# Tuning a nanobody against an iron-sulfur flavoprotein

The surface this nanobody covered, on an iron-sulfur flavoprotein from Candidatus Micrarchaeota, joined helices rich in lysine and arginine to a strand with exposed backbone and a partly hydrophobic loop. All structures and binding effects described here were computed, and none was measured.

Target sequence: MRIIAISGSPRSGNCERLVKEAAEGARSEGAEVEIFLLRNLKFAGCCGRDQCYHDGICLVKDEVTPVLKKIQKCDGLIIASPNYFNNVSGLMKNFMDRTNPYCKDKKWKGKKAAIMVVGGATKRSAIRCSRTINDFLWIHGIELVGSRSFLAEGPRDAEQNKDYLKKARLLGKNLAMAKN

Starting nanobody: EVQLLESGGGLVQPGGSLRLSCAASGRTADINTMGWFRQAPGKGREFVATISVFGSSTYYGDSVKGRFTISRDNSKNTAYLQMNSLRAEDTAVYYCAADLDYQLFSDDSDDWDYWGQGTQVTVSS

Backbone model:
Amino acid sequence: MRIIAISGSPRSGNCERLVKEAAEGARSEGAEVEIFLLRNLKFAGCCGRDQCYHDGICLVKDEVTPVLKKIQKCDGLIIASPNYFNNVSGLMKNFMDRTNPYCKDKKWKGKKAAIMVVGGATKRSAIRCSRTINDFLWIHGIELVGSRSFLAEGPRDAEQNKDYLKKARLLGKNLAMAKN
Amino acid sequence: EVQLLESGGGLVQPGGSLRLSCAASGRTADINTMGWFRQAPGKGREFVATISVFGSSTYYGDSVKGRFTISRDNSKNTAYLQMNSLRAEDTAVYYCAADLDYQLFSDDSDDWDYWGQGTQVTVSS
């Protein structure tokens, strides 16, 4: 199983650490996992022209372009974001908008995904961010396998929390095991 | 907070059937997953089944697959466990669980935030 993991955090911290742990969980079940940190990619938001909806090709070419092509060929996704205003980060939203060329024909239908959200407020606030990601998955026809919300205030809270690391690892393991 | 109340437990003969109910109350709007675990005397909690709250997706432990069916009535915030072809090995306290995350495939009881007090199921000839 080939998995692409996407982190929408604008900085190094809890979200990246948990994505790495989920990747290790998936690899323990034989999955190939490639991690992309959106903060490390130079890419533009969607220009809003909508021609890509008709021809399946985005005219904007940047560092997210090859990532989208790899997602086209993967079996599973890990989507991780900090919880900003009960929603995904701006980086993650820009990434989501760039997936429009794949939506009309459901080119990603049948892929499986796991969601991770990291927030400092409450779990009920974090699940609103999760729901935004799940709506995005549903529109693409991607099957949600599991989601996990993590409460963290300090930048290393996840690194120091063995329970969080265990739960992230289990989420990745379960995604890799969710065949066919 | 979320409160879970199980009902429907009891004594049943081998080969018989029983239906458990789990009513959720309190702050239930954000529950995403409900499930059942069971605990036999002297053993840890064993995963039984899960159901997604907003869909029809279900997942079963290997020991109950094909015999048990989990379902949900969204209008009543209630999950059900239909247990058919019961065996002596199914004797346990059955616990309802719920979580705000989507945990369809989570078979680890430590991953679940909300629990009921349990209902006894005894399968005896």
């Amino acid at each position: 199983m080939r998995i692409i993991a996407i982190s929408g955090s604008p900085r190094s911290g809890n979200c990246e650490r948990l994505v790495k742990e989920a990747a290790e969980g998936a690899r323990s079940e034989g999955a190939e996992v490639e991690i992309f940190l959106l903060r490390n990619l130079k890419f533009a938001g969607c220009c809003g022209r909508d021609q890509c909806y008709h021809d399946g090709i985005c005219l904007v070419k940047d560092e997210v372009t090859p990532v989208l092509k790899k997602i086209q060929k993967c079996d599973g996704l890990i989507i991780a974001s900090p919880n900003y205003f009960n929603n995904v980060s701006g980086l993650m939203k820009n990434f989501m908008d760039r997936t429009n060329p794949y939506c009309k024909d459901k080119k990603w239908k049948g892929k499986k995904a796991a969601i991770m959200v990291v927030g400092g407020a409450t779990k009920r606030s974090a699940i609103r961010c999760s729901r935004t990601i799940n709506d995005f998955l549903w529109i693409h026809g991607i099957e949600l396998v599991g989601s996990r919300s993590f409460l963290a205030e300090g930048p290393r809270d996840a690194e120091q929390n063995k329970d969080y690391l265990k739960k992230a690892r289990l989420l990745g393991k379960n995604l890799a095991m969710a065949k066919n | 907070e979320v409160q879970l109340l199980e009902s429907g437990g009891g004594l049943v003969q081998p080969g018989g059937s029983l239906r458990l109910s789990c009513a959720a109350s309190g702050r239930t709007a954000d529950i995403n997953t409900m499930g059942w675990f069971r605990q036999a005397p002297g053993k840890g909690r064993e995963f039984v089944a899960t159901i997604s709250v907003f869909g029809s997706s279900t997942y079963y432990g290997d020991s109950v697959k094909g015999r048990f069916t989990i379902s949900r009535d969204n209008s009543k915030n209630t999950a059900y466990l239909q247990m058919n072809s019961l065996r002596a090995e199914d004797t346990a306290v059955y616990y309802c669980a719920a979580d705000l995350d989507y945990q369809l495939f989570s078979d680890d009881s430590d991953d679940w935030d909300y629990w009921g007090q349990g209902t006894q199921v005894t399968v005896s000839s």

Numbering runs sequentially along each chain, with no antibody scheme. In the starting model, the binder's D30, D99 and D113 formed salt bridges with the target's basic helix, which carries K123, R124 and R131. The binder's CDR3 loop also lay along the target strand around S147. Each step modified the parent, meaning the best design up to that point.

## Step 1: R27Q/D111L

With R27Q in CDR1 and D111L in CDR3, predicted affinity was lower. The binder's R27 had packed against target R124 and hydrogen-bonded to it through the backbone, despite their like charges. D111 had formed a salt bridge with target R148, which leucine cannot do. The variant could not be placed reliably on the target, and neither substitution could be singled out. The parent stayed.

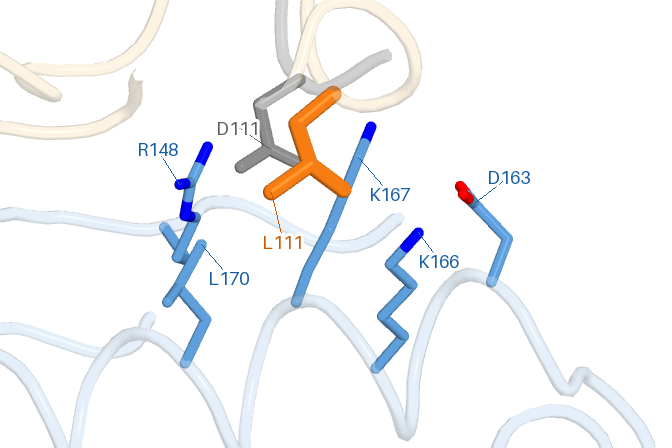
D111L is shown near target R148, D163, K166, K167 and L170, with the old side chain gray, the new one orange and target residues blue. Only one of the repeated predictions is pictured each time, with dashes for its possible hydrogen bonds; the text counts only contacts that most of the models share.

## Step 2: Y102F

The CDR3 substitution Y102F gave a poorer predicted binder and was dropped. The tyrosine had rested on target L144, V145 and G146 while its backbone paired with S147. Phenylalanine lacks only the hydroxyl, yet its binding position was uncertain. The parent's contacts showed no specific role for that hydroxyl, leaving the loss unexplained.

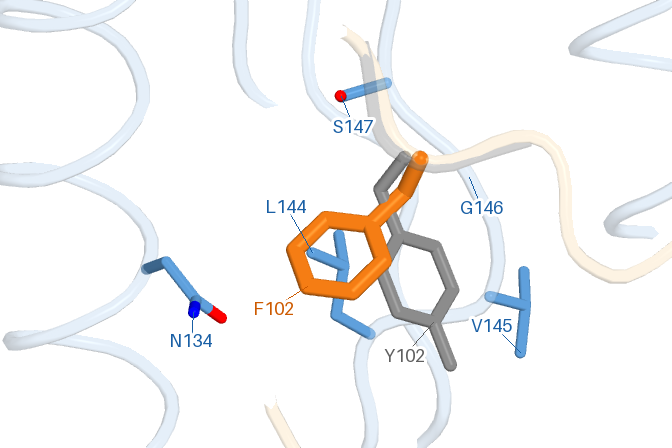
Y102F is shown with target N134, L144, V145, G146 and S147.

## Step 3: F105S

Computed binding was about unchanged by F105S, also in CDR3. The phenylalanine had packed against target V145 and N174, which the small serine only grazed. Elsewhere, binder N32 gained a hydrogen bond to target R131. Binder Y102 gained one to N134 and shifted its packing from V145 to S147. These adjustments may have offset the missing ring. The parent kept F105.

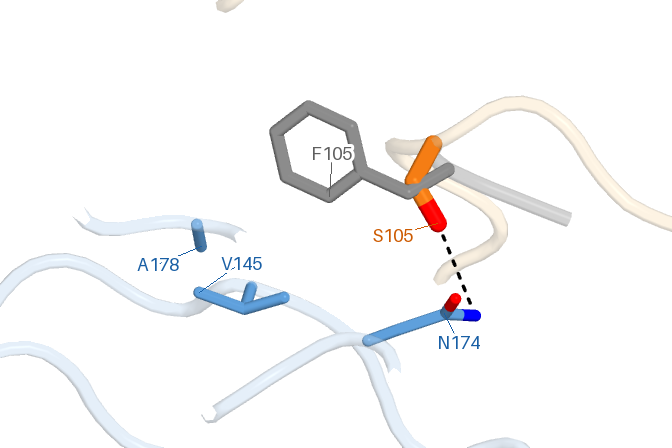
F105S is shown beside target V145, N174 and A178.

## Step 4: F105Y

F105Y ranked better and became the new parent. Tyrosine still packed on target V145, though no longer on N174. Binder Q103 gained packing against target R148, while binder A29 lost its backbone hydrogen bond to R131. A ring with a polar tip may suit this partly exposed spot, but the hydroxyl had no evident partner.

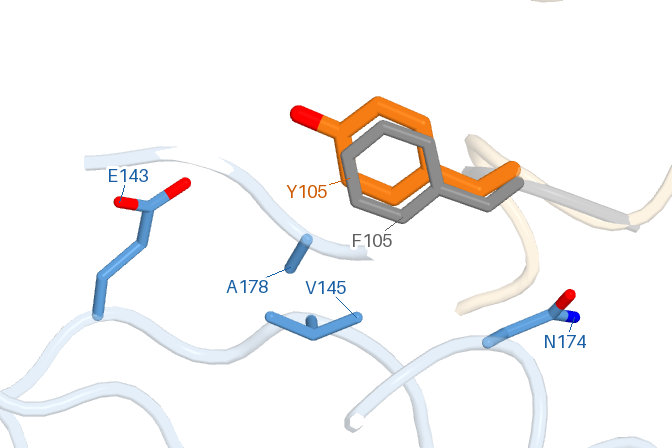
F105Y is shown beside target E143, V145, N174 and A178.

## Step 5: T33V/D101E

Computed binding went down sharply with T33V/D101E. T33, in CDR1, had made no consistent contact with the target. D101, in CDR3, had formed a salt bridge with target K123, hydrogen-bonded to S147 and S149, and packed along that strand. Glutamate keeps the charge but reaches farther, which could upset so close a fit. However, the model gave no trustworthy arrangement, and T33V may also have contributed. Both were discarded.

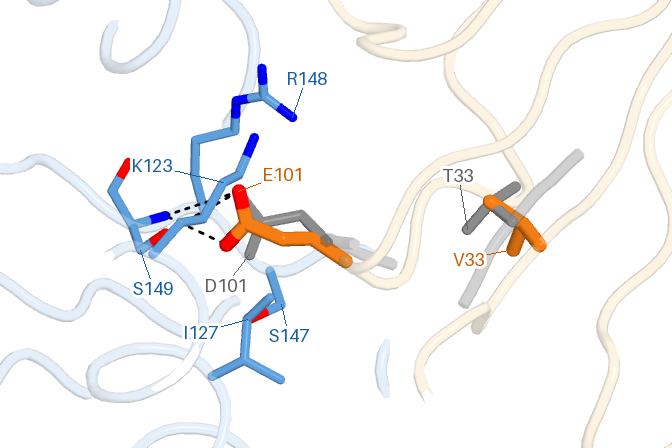
D101E and T33V are shown with target K123, I127, S147, R148 and S149.

## Step 6: F54S

Predicted affinity was higher with F54S in CDR2, and the serine was carried forward. The phenylalanine had only brushed target R131, and the serine made no lasting contact. Binder D30 gained packing on target I127. Removing a bulky, little-used ring may have let the neighboring loops settle, though the contacts offered little direct explanation.

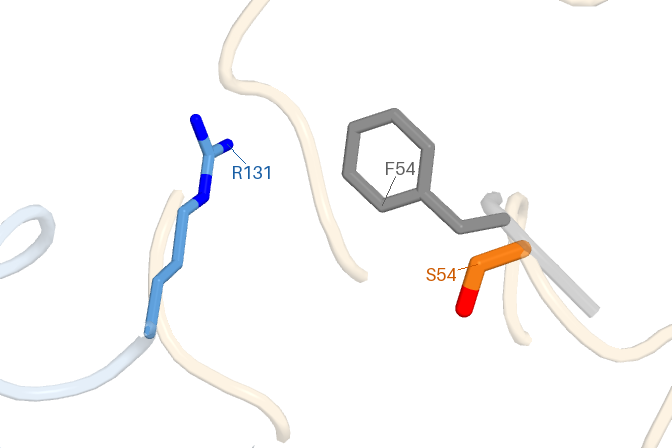
F54S is shown near target R131.

## Step 7: Q103D

Q103D, in CDR3, ranked far worse and was rejected. The glutamine had packed on target R148, and aspartate kept that contact while adding a salt bridge. Other parts of the loop shifted, however. Binder Y102 lost a backbone hydrogen bond to S147 while gaining packing on G146, and Y105 moved from V145 to N174. Binder D108 lost its salt bridge with K166 and approached the like-charged target D163. The new charge pair apparently did not repay its cost.

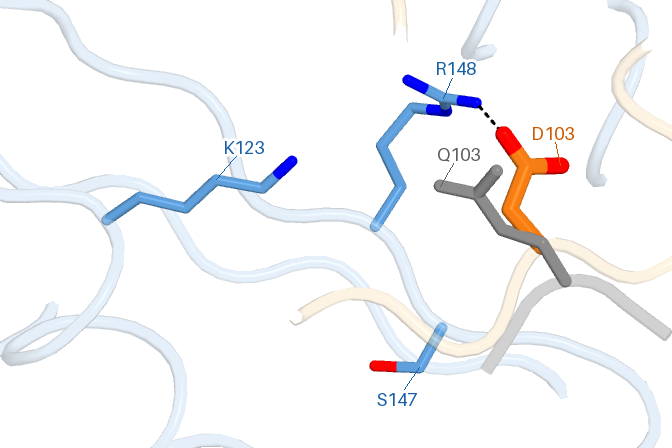
Q103D is shown with target K123, S147 and R148.

## Step 8: N32E/G55R

Pairing N32E in CDR1 with G55R in CDR2 produced a better predicted binder, which became the parent. Neither original residue had held a steady target contact, and E32 made none either. R55 hydrogen-bonded to target N134, including its backbone, and to the backbone of I142, while packing against W138. Arginine suits such a site because its long chain can lie on an aromatic ring while its tip donates hydrogen bonds to carbonyls.

Binder S54 also gained a hydrogen bond to N134, Q103 gained one to R148, and Y102 packed on G146. Binder D30's packing on I127 and D110's salt bridge with K166 were lost. The contacts pointed toward R55, but it was never tested apart from E32.

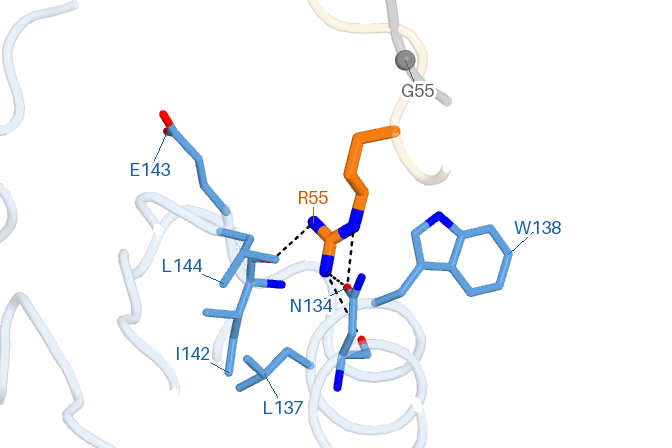
G55R is shown with target N134, L137, W138, I142, E143 and L144.

## Step 9: Y105E

Computed binding went down with Y105E, so the tyrosine stayed. Its ring had covered target V145, whereas glutamate found no stable contact. Binder D30 gained packing on target R131. Since serine had earlier matched phenylalanine here, losing the ring may be only part of the cause. A negative charge may also be unwelcome near target V145 and E143.

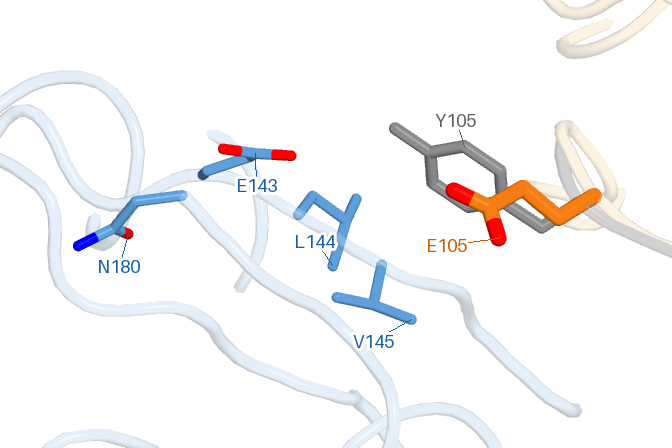
Y105E is shown near target E143, L144, V145 and N180.

## Step 10: Q103D

On the current parent, Q103D made predicted affinity much lower. The glutamine's hydrogen bond to target R148 became a salt bridge, with no other contact changes to explain the drop. Binder D101 and D111 already lay against R148, so another acid may have crowded negative charge together. The shorter side chain may also have fitted less well. Glutamine was retained.

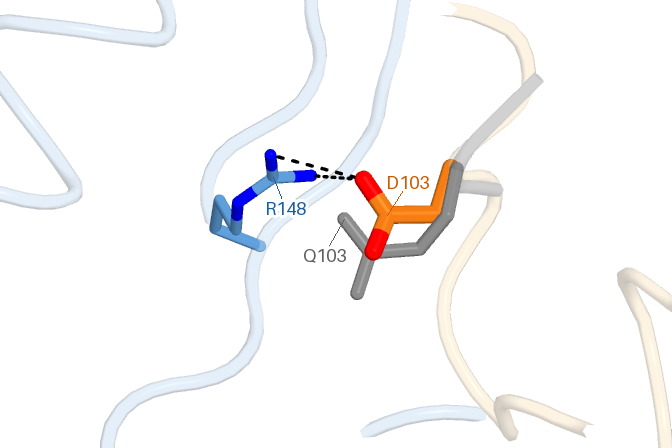
Q103D is shown next to target R148.

## Step 11: D108E/D110S

The CDR3 pair D108E/D110S ranked about level with the parent and was not adopted. D108 had only skimmed target K166, and D110 had similarly skimmed K167. Neither replacement kept a regular contact. This stretch of the loop appeared to contribute little in this parent.

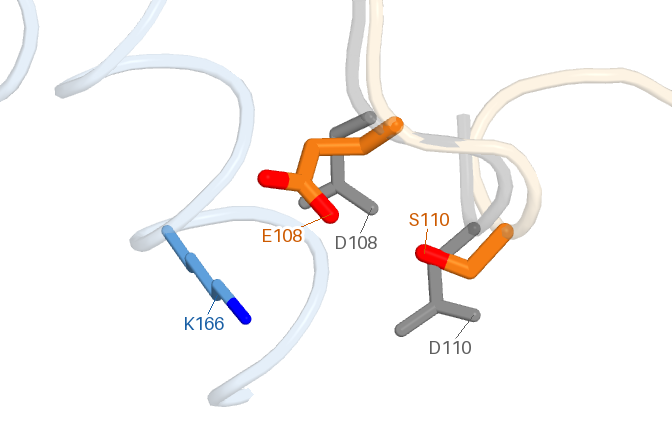
D108E and D110S are shown near target K166.

## Step 12: Q103D/Y105T

Q103D/Y105T was a poorer predicted binder and was set aside. Aspartate again traded the hydrogen bond to target R148 for a salt bridge. Threonine gave up the tyrosine's packing on V145 and only just reached N174. Binder D101 lost its hydrogen bond to S147, while binder D30, D113 and Y114 gained contacts with target I127, K123 and R124, respectively. The decline was smaller than for Q103D alone, suggesting that the effects of these substitutions depended on each other or that threonine softened the penalty.

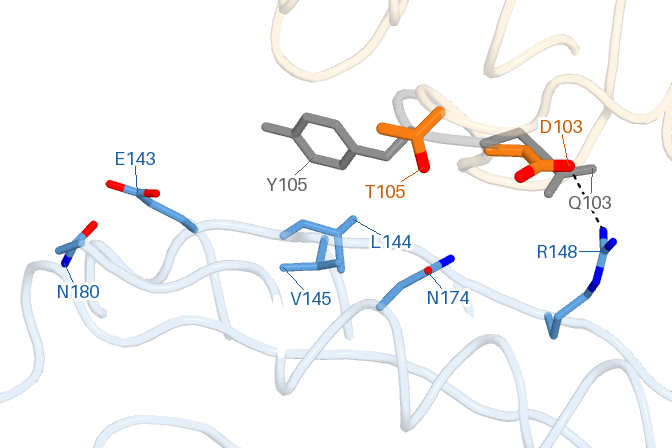
Y105T and Q103D are shown with target E143, L144, V145, R148, N174 and N180.

## Step 13: Y102L/D111V

Y102L/D111V ranked much worse, leaving the parent in place. Leucine preserved the tyrosine's packing on target L144, V145 and G146 and its backbone bonds to S147, and added a backbone hydrogen bond to R148. Valine replaced D111's salt bridge to R148 with packing on K167 and L170.

Binder D110 regained its salt bridge with K166, but binder E1 lost one with R124. Binder S54 lost its hydrogen bond to N134, and R55 lost its bond to that residue's backbone. These polar losses plausibly mattered, although the blame could not be divided between the substitutions.

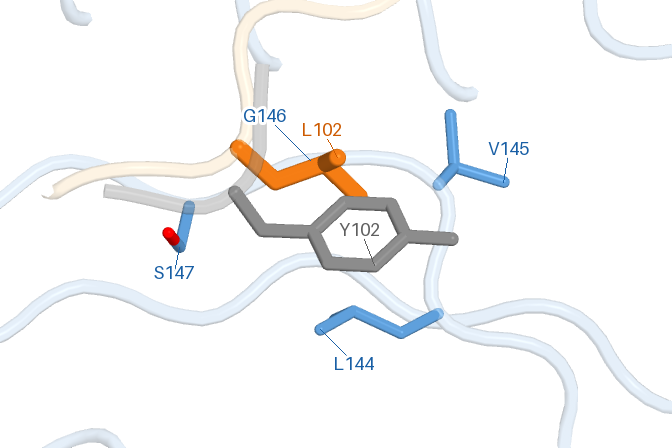
Y102L is shown against target L144, V145, G146 and S147.

## Step 14: L104P

Predicted affinity was lower with L104P in CDR3, and it was not kept. The leucine had made no persistent target contact, and proline touched V145 only lightly. Binder Y102 gained a hydrogen bond to the backbone of target L144, but Q103 lost its bond to R148. Proline restricts backbone shape and may have pulled the neighboring glutamine out of position.

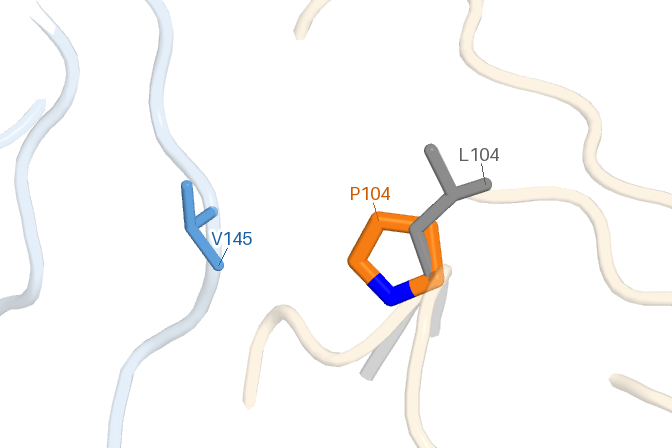
L104P is shown near target V145.

## Step 15: S57Y

S57Y, in CDR2, sent computed binding down and was discarded. Neither serine nor tyrosine engaged the target steadily. The only contact change was a salt bridge gained between binder D110 and target K166, which did not account for the result.

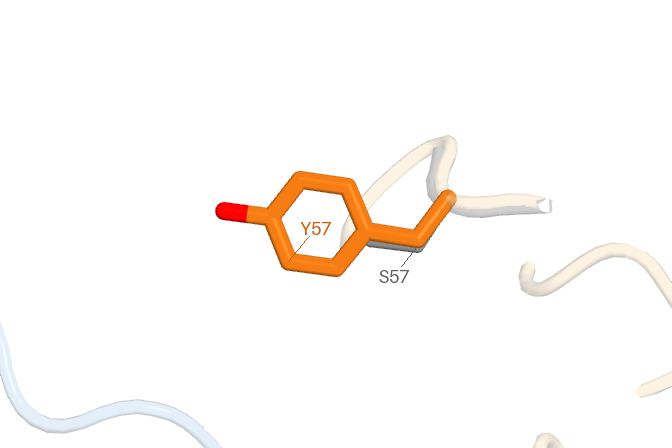
S57Y is shown with no target residue close enough to draw.

## The resulting design

The best design came from step 8 and carried N32E/F54S/G55R/F105Y. It was a far better predicted binder than the starting nanobody, with a confidently modelled interface.

Final nanobody: EVQLLESGGGLVQPGGSLRLSCAASGRTADIETMGWFRQAPGKGREFVATISVSRSSTYYGDSVKGRFTISRDNSKNTAYLQMNSLRAEDTAVYYCAADLDYQLYSDDSDDWDYWGQGTQVTVSS

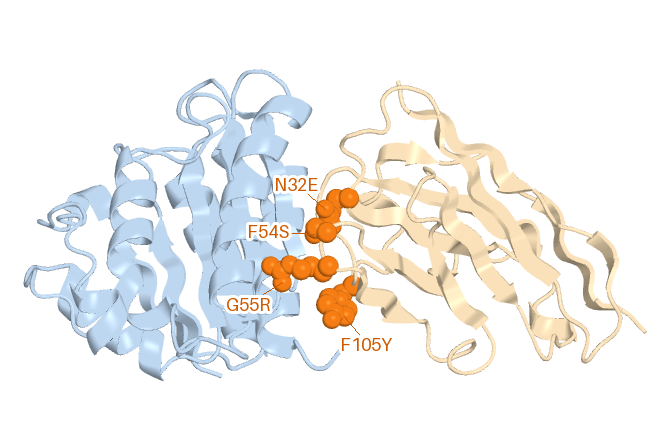
The whole final complex is shown with the target pale blue, the binder pale orange and side chains that differ from the start as orange spheres.

## What the predictions favored against this target

The predictions favored a CDR3 fitted closely to the target strand. On the binder, that meant aspartate at 101 for target K123, S147 and S149, tyrosine at 102 across L144 to S147, neutral glutamine at 103 for R148, and tyrosine at 105 over V145. The evidence for D101 came from its contacts and a paired substitution.

Around that core, binder E1, D30, D99, D111 and D113 supplied acids for the target's lysines and arginines, while L100 packed on the basic helix. These roles rested mainly on modelled contacts. In CDR2, the predictions favored a small serine at 54 and, alongside E32 in CDR1, an arginine at 55 reaching target N134, W138 and I142.

The substitutions to avoid were aspartate at 103, phenylalanine at 102, proline at 104, glutamate at 105 and tyrosine at 57. Hydrophobic replacements for D111 also fared poorly, though only pairs were tested. Even on this basic surface, an extra salt bridge did not guarantee higher predicted affinity.